Target, a bacterial peptidyl-prolyl cis-trans isomerase: MLKTITAAAVLLFASQAVAADLKIEDLEVGTGATATPGSTVTVDYTGWLEDGTKFDSSLDRNDPFTFQLGAGRVIKGWDQGIEGMKEGGVRKLTIPPEMAYGNRAVGGGLIPANSTLIFEVELHDVDK

Starting minibinder, 84 residues: METIEFEDYSIEVEVDEDNKVYLDFYENGEFIGALPRNAVRVENGEIVYSKAYVGLLKYPFDDALELIERKRDELEEILKRRLR

Modelled complex:
């Protein structure tokens, strides 16, 4: 009987709001310039699913990634999770689906719908 | 800057002084995302893509690629004029 959930259903639809929190862990705190919204930043990263499946790494291509922080060029969890890093720092980001791709599968299914994404991000350079 | 429009989408194409290609994507006039500067290049007169950046781009690379492929000829024409 699924309609019981109805009363609680309101809570259930909040869905997943329970899992909405971005988790930011400083694995190393940098000493250089601080990444702020509007900065152009260069990072290395590795991304995994919760089960440990690696889906991408800039290190495997020797191709650090450069983007403008806070400009909506990347998923929300990146724009929020990288803000405040200092050059030389490393962060682990645990990004809930609603700050990533939600109920969409991407990468040809490499990242399933409703995936939590885990990134380690090393900030190399901040350029205004 | 040149714009490719089709259906509800548009692609803004810019080439900087270093011949780096920038693509910004819009749906119904609203910005939905962009590809990073190294994602699209021209090699030997043909468009090539770096299939990377999985899981971090606001507009998934596969979605962007689908739009680009629908308008490949127009994009190539623009790039032939703009790249050295």
């Amino acid at each position: 009987m699924l309609k019981t959930i109805t009363a609680a259903a309101v809570l259930l639809f909040a869905s997943q709001a329970v899992a909405a929190d971005l988790k930011i862990e400083d694995l190393e705190v940098g000493t250089g310039a601080t990444a702020t919204p509007g900065s152009t930043v260069t990072v290395d990263y590795t991304g995994w699913l919760e089960d440990g499946t690696k889906f991408d790494s800039s290190l495997d291509r020797n191709d650090p990634f450069t983007f403008q922080l806070g400009a909506g060029r990347v998923i929300k969890g990146w724009d929020q999770g990288i803000e405040g890093m200092k050059e030389g720092g490393v962060r682990k980001l645990t990004i809930p689906p609603e700050m990533a791709y939600g109920n969409r599968a991407v990468g040809g299914g490499l990242i399933p719908a409703n995936s939590t994404l885990i990134f380690e991000v090393e900030l190399h350079d901040v350029d205004k | 800057m040149e714009t490719i429009e089709f259906e509800d989408y548009s692609i803004e194409v810019e080439v900087d002084e270093d011949n780096k290609v920038y693509l910004d994507f819009y749906e119904n006039g609203e910005f939905i995302g962009a590809l990073p500067r190294n994602a699209v290049r021209v090699e030997n007169g043909e468009i090539v893509y770096s299939k990377a950046y999985v899981g971090l781009l606001k507009y998934p690379f596969d979605d962007a690629l689908e739009l680009i492929e629908r308008k490949r000829d127009e994009l190539e024409e623009i790039l032939k004029r703009r790249l050295r």

The site was a largely aromatic pocket formed by target Y45, F55, F65, V74, I75, W78, Y101 and F119, with the target's charged D56, R61, D63, R73 and R104 around it. A binder loop spanning residues 52 to 60 lay across it. All structures and effects on binding described here came from a predictive model, and none was measured at the bench. Each variant was built on the template, meaning the best design up to that point.

Variant 1 was K58G, at a loop lysine that lay against target G72, R73 and V74 and shared a backbone hydrogen bond with R73. It was predicted to be very harmful, and no reliable bound arrangement emerged. Glycine probably gave up the packing and loosened the loop.

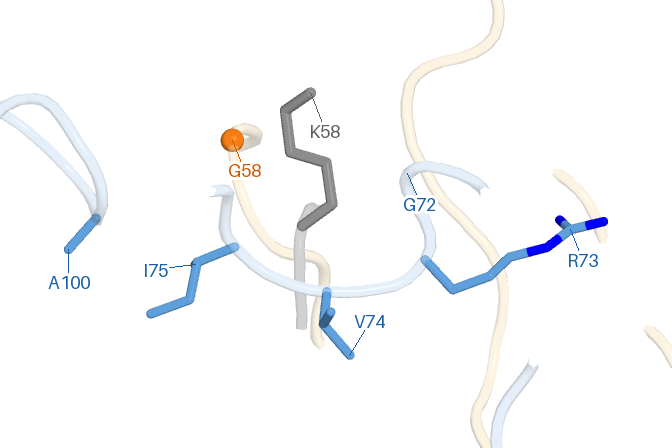
K58G laid onto the template's pose near target G72, R73 and V74, with the old side chain gray, the new residue orange and the target blue. The close-ups each come from a single predicted structure, whose polar contacts are dashed; some don't hold up in repeat predictions, and the text doesn't count them.

Variant 2, Y53H, replaced a loop tyrosine that touched target F65 and hydrogen-bonded to target D63 and, through its backbone, target D56. Predicted binding was stronger, and this became the template. Histidine kept the F65 and D56 contacts and bonded to target Y45 and R61 instead of D63. The smaller polar ring may have suited this rim better, although contacts from binder V54 to target I111 and binder D62 to target G107 were lost.

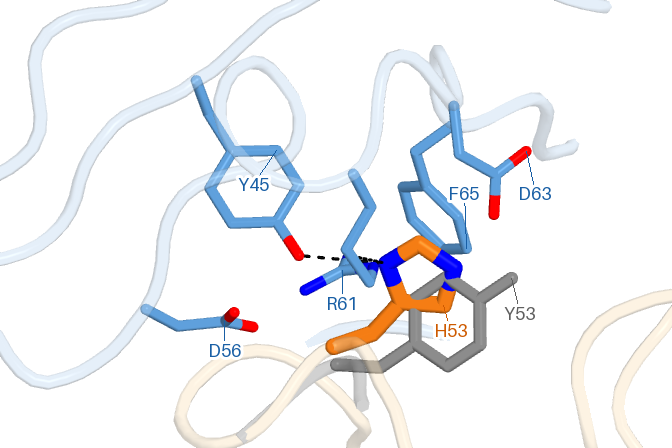
Y53H among target Y45, D56, R61, D63 and F65.

Variant 3 made K58P, at the lysine running along target G72 to V74. The result was a large predicted loss, with no dependable placement of the binder. Proline restricts the backbone and lacks an amide hydrogen, which may have upset the pairing with target R73 in this version of the loop.

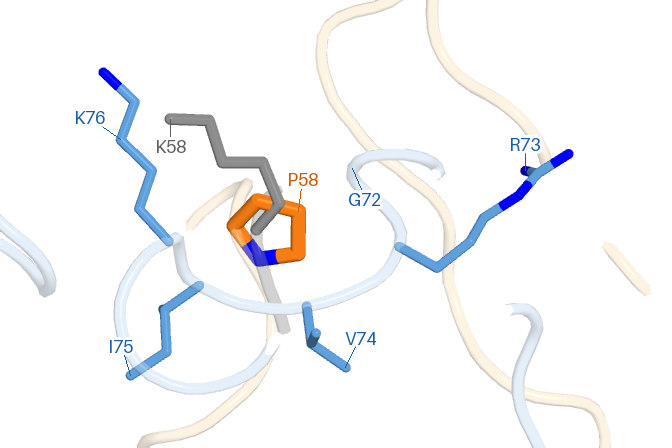
K58P beside target G72, R73 and V74.

Variant 4 combined A34L, L56M and D63L. Binder strand residue A34 had touched target R73, and binder helix residue D63 had formed a salt bridge with target R104. Binder L56 had sat among target Y45, F65 and W78, its backbone bonded to target I75 and Y101. The set was predicted to be strongly deleterious, and the complex became uncertain. Losing the salt bridge or putting a more flexible chain in the pocket could each have contributed.

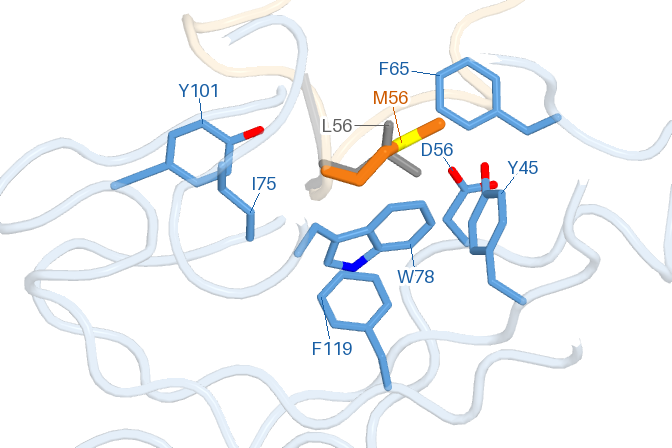
L56M among target Y45, F65, W78 and F119.

Variant 5 changed that pocket leucine alone, as L56I. It was predicted to be beneficial and was carried forward. Isoleucine retained the leucine's contacts and also reached target F119, suggesting that its branching fitted the aromatic hollow better.

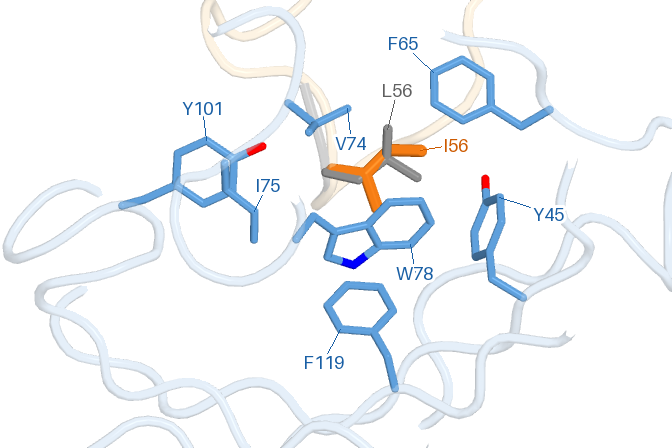
L56I with target Y45, F65, I75, W78 and F119.

Variant 6 carried G55V, K58P and D62E. Binder G55 had only grazed the pocket near target F55 and I111, K58 had lain along target G72 to V74, and D62, in the helix, had brushed target G107 and G108. Predicted binding was much weaker. Without a trustworthy complex, the loss could not be traced to one mutation.

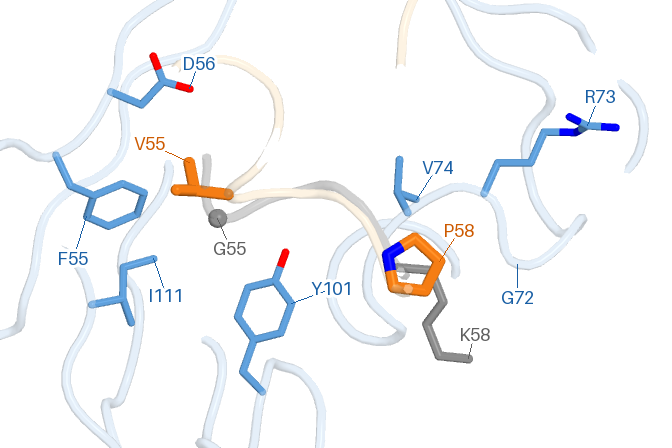
G55V and K58P near target F55, D56, R73, V74 and I111.

Variant 7 paired the same two loop mutations, G55V and K58P, with A64Y, at a helix position with no steady target contact. This was a predicted gain, and all three entered the template. Binder V55 packed against target F55, D56 and I111 and bonded through its backbone to target Y101, while P58 rested on target R73 and V74 without the old hydrogen bond. Binder A52 gained contact with target R61, and H53 added contacts with target Y45 and D63. The loop lost its backbone bonds to target D56, and I56 lost contact with target Y45.

Valine plausibly filled space that glycine had left empty. Yet variants 6 and 7 differed only at binder positions 62 and 64, and the contacts did not explain their opposite outcomes.

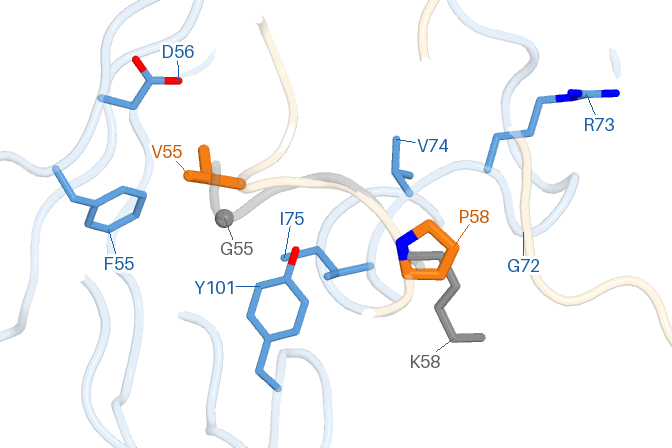
G55V and K58P with target F55, D56, R73, V74 and Y101.

Variant 8 introduced I56V, P58K and D63N, at binder residues that touched the aromatic pocket, target R73 and V74, and target R104, respectively. It was predicted to be highly harmful and gave no convincing complex. A smaller pocket residue and a missing charge were both possible causes, and the restored lysine could not be judged separately.

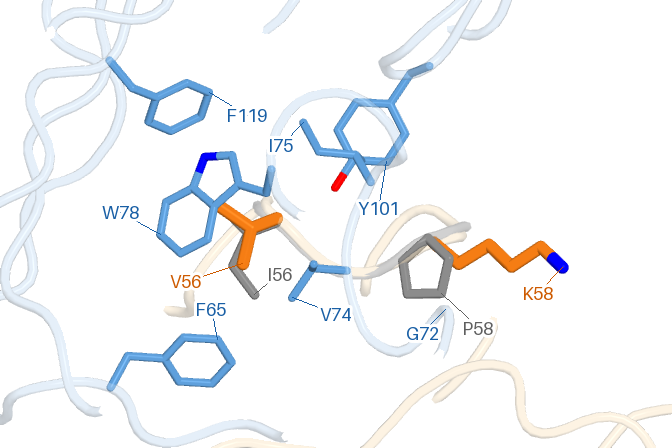
I56V and P58K near target F65, V74, W78 and F119.

Variant 9, V55K, replaced the valine lodged against target F55, D56 and I111. A large predicted loss followed, and the binder had no well-defined position. Burying a long, charged side chain in this mostly nonpolar space was probably costly, even with target D56 nearby.

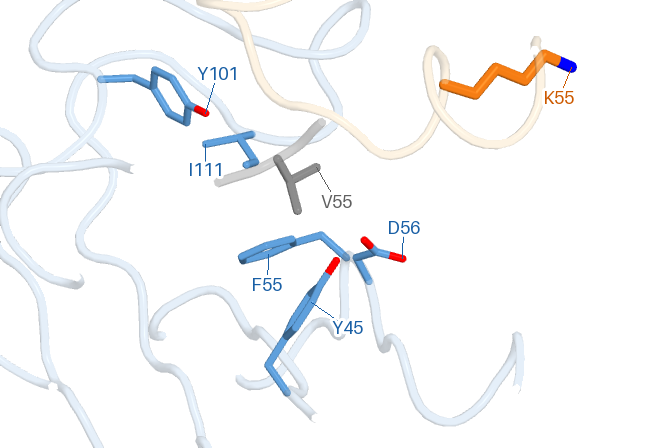
V55K laid onto the template's pose near target F55, D56 and I111.

Variant 10 joined F31Y, A34D and L57F. Binder strand residues F31 and A34 had met target R73, the latter only faintly, and the backbone of L57 had bonded to target Y101. Predicted binding was far weaker, with no reliable contacts to inspect. A bulkier residue in the loop was one possible cause, but it was not tested alone.

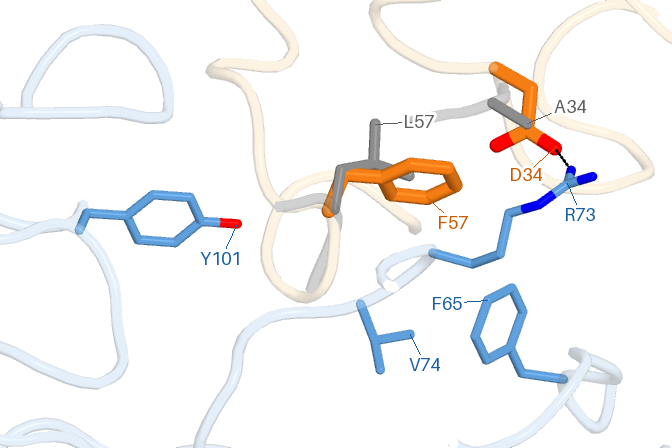
L57F and A34D with target F65, R73, V74 and Y101.

Variant 11 was D62E, at a helix residue that by then had no steady target partner. It was predicted to be neutral, so the template stood. Glutamate reached the backbone of target G107, and binder I56 regained a backbone bond to target Y101. A hydrogen bond at the edge of a site may gain little over bonding to water.

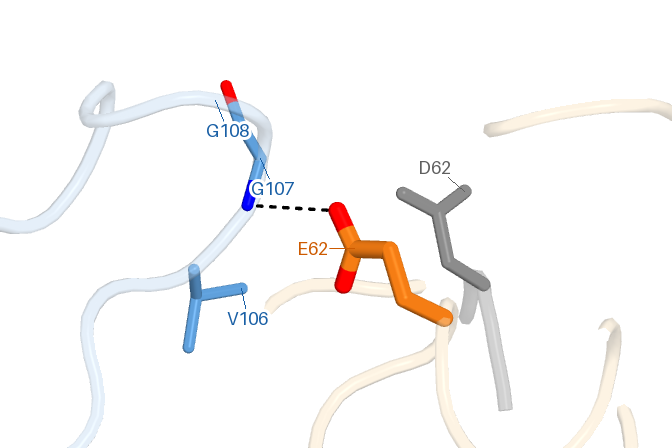
D62E beside target V106, G107 and G108.

Variant 12 altered the loop with A52T, I56L and P58V. The old residues had touched target R61, the aromatic pocket, and target R73 and V74, respectively. The combination was predicted to be very deleterious, leaving the binding mode unresolved. Reversing L56I may have contributed, though its share was unknown.

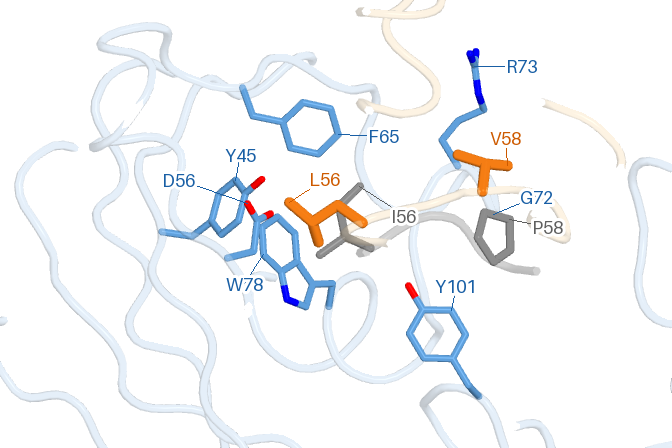
I56L and P58V near target Y45, F65, R73 and W78.

Variant 13 comprised Y59K and E76L. Binder Y59, in the loop, had just skimmed target Y101, and E76, in the helix, had no lasting contact. The pair was predicted to be helpful and was kept. Neither new residue engaged the target appreciably, although binder P58 now also touched target G72. The effect may have been indirect, through the shape of the loop or helix.

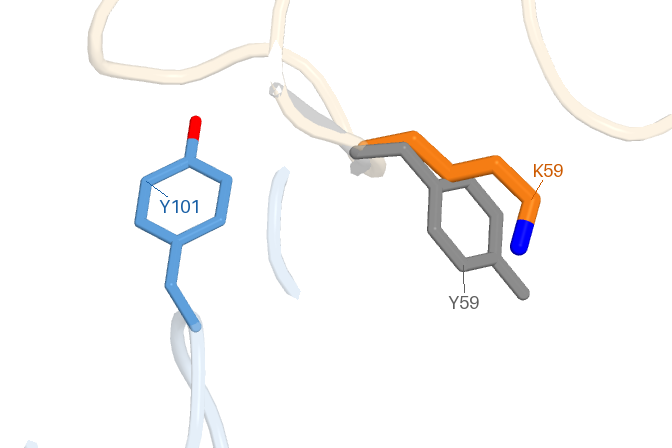
Y59K next to target Y101.

Variant 14 made Y22S in a strand and D62E and D73E in the helix, all at binder positions lacking steady target contact. Predicted binding was stronger, and the template took all three. Only E62 came near the target, brushing its G107 and G108, so the contacts did not account for the gain.

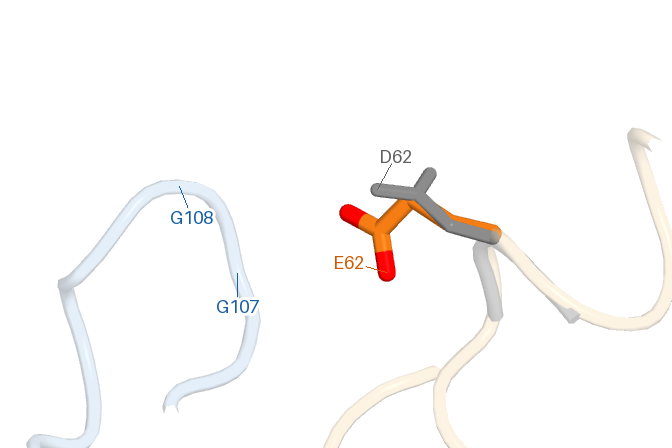
D62E near target G107 and G108.

Variant 15, I56F, changed the residue seated against target F65, W78 and F119. It brought a large predicted loss. Phenylalanine nevertheless kept those contacts and added packing on target Y45, V74 and I75. The ring may have been too large to sit without strain, so touching more of the pocket did not mean fitting it better.

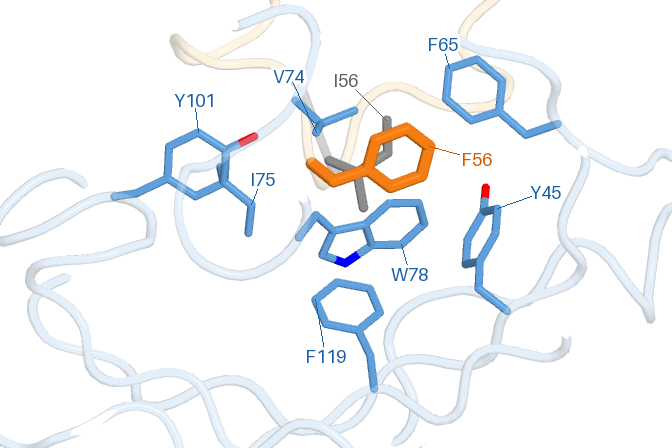
I56F among target Y45, F65, V74, I75, W78 and F119.

Variant 16 combined P36A, V55T and D63S. Binder P36, in another loop, had rested on target F65, V55 on target F55, D56 and I111, and binder D63 had paired with target R104. This was predicted to be severely harmful, and no credible complex formed. Reduced packing, a hydroxyl in a nonpolar space and the lost charge were all plausible reasons.

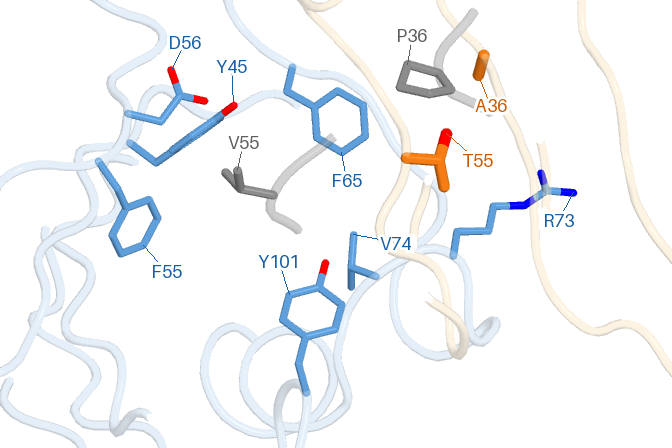
V55T and P36A laid onto the template's pose near target F55, D56 and F65.

Variant 17 carried D24R and L57V. Binder strand residue D24 had formed a salt bridge with target R73, and the L57 backbone had bonded to target Y101. Predicted binding was much weaker. V57 kept its bond, while R24 set a positive charge beside target R73. Repulsion seemed the likelier cause, although the mutations were not separated.

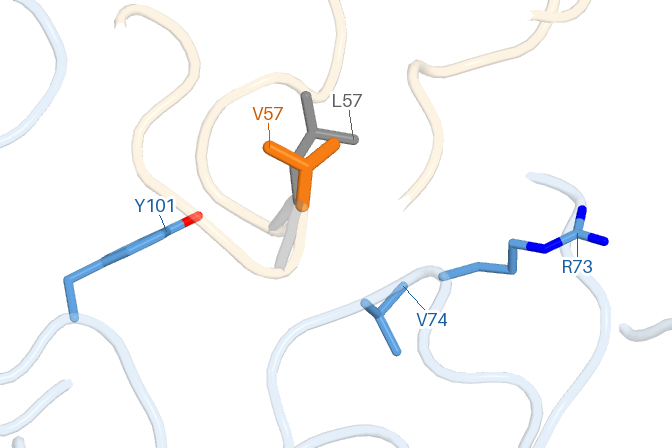
L57V with target R73, V74 and Y101.

Variant 18, E62Q, removed the charge from the glutamate that brushed target G107 and G108. It was predicted to be harmless but no better, and was not kept. Glutamine made no steady contact, consistent with a position that contributed little.

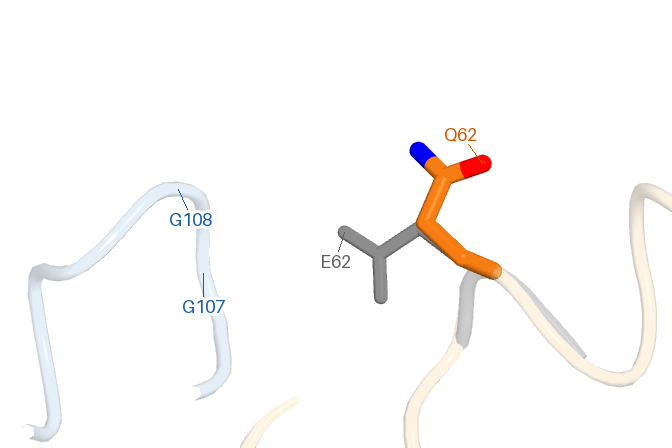
E62Q beside target G107 and G108.

Variant 19 introduced F31Q, H53F and K59E. Binder F31 had leaned on target R73, H53 had hydrogen-bonded to target Y45, R61 and D63, and K59 had skimmed target Y101. The outcome was a large predicted loss, with the binder's placement uncertain. Phenylalanine could not supply histidine's side-chain hydrogen bonds, which may have mattered alongside the other two changes.

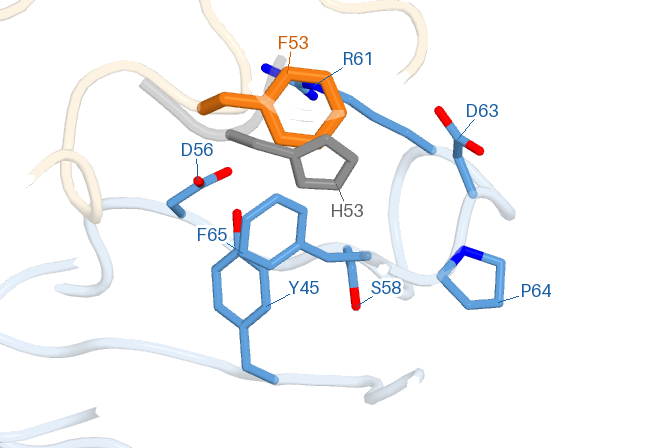
H53F among target Y45, R61, D63 and F65.

The best design was variant 14, with far stronger predicted binding than the start. It carried Y22S, Y53H, G55V, L56I, K58P, Y59K, D62E, A64Y, D73E and E76L.

Its sequence: METIEFEDYSIEVEVDEDNKVSLDFYENGEFIGALPRNAVRVENGEIVYSKAHVVILPKPFEDYLELIERKREELLEILKRRLR

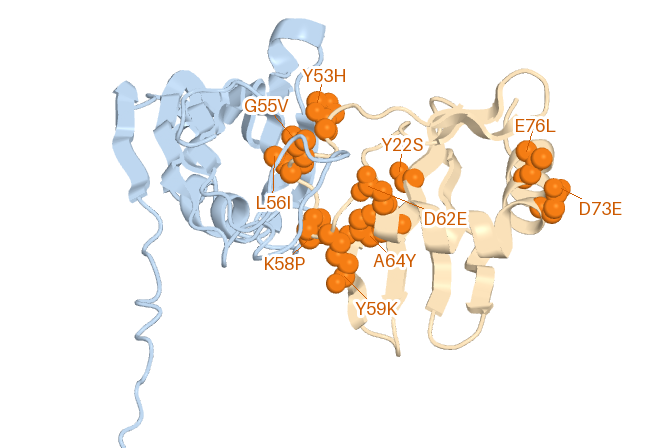
The whole final complex, with the target pale blue, the binder pale orange and the side chains that differ from the start as orange spheres.

For this target, the predictions favored a binder loop that filled the pocket with medium-sized, branched, nonpolar side chains and met its rim with a polar ring. Single mutations supported isoleucine at binder position 56, against target F65, W78 and F119, and histidine at 53, bonding to target Y45 and R61. Valine at 55 and proline at 58 were favored only as part of one combination. Around this core, the best design kept loop backbone bonds to target I75 and Y101, binder P36 on target F65, binder F31 on target R73, and binder P60 on target Y101, R104 and V106. Acids at binder 24 and 63 faced target R73 and R104 and appeared worth keeping, though neither was changed alone.

The predictions disfavored lysine at binder 55, phenylalanine at 56, glycine at 58 and, less certainly, a positive charge at 24. Single changes at binder 62 made little predicted difference.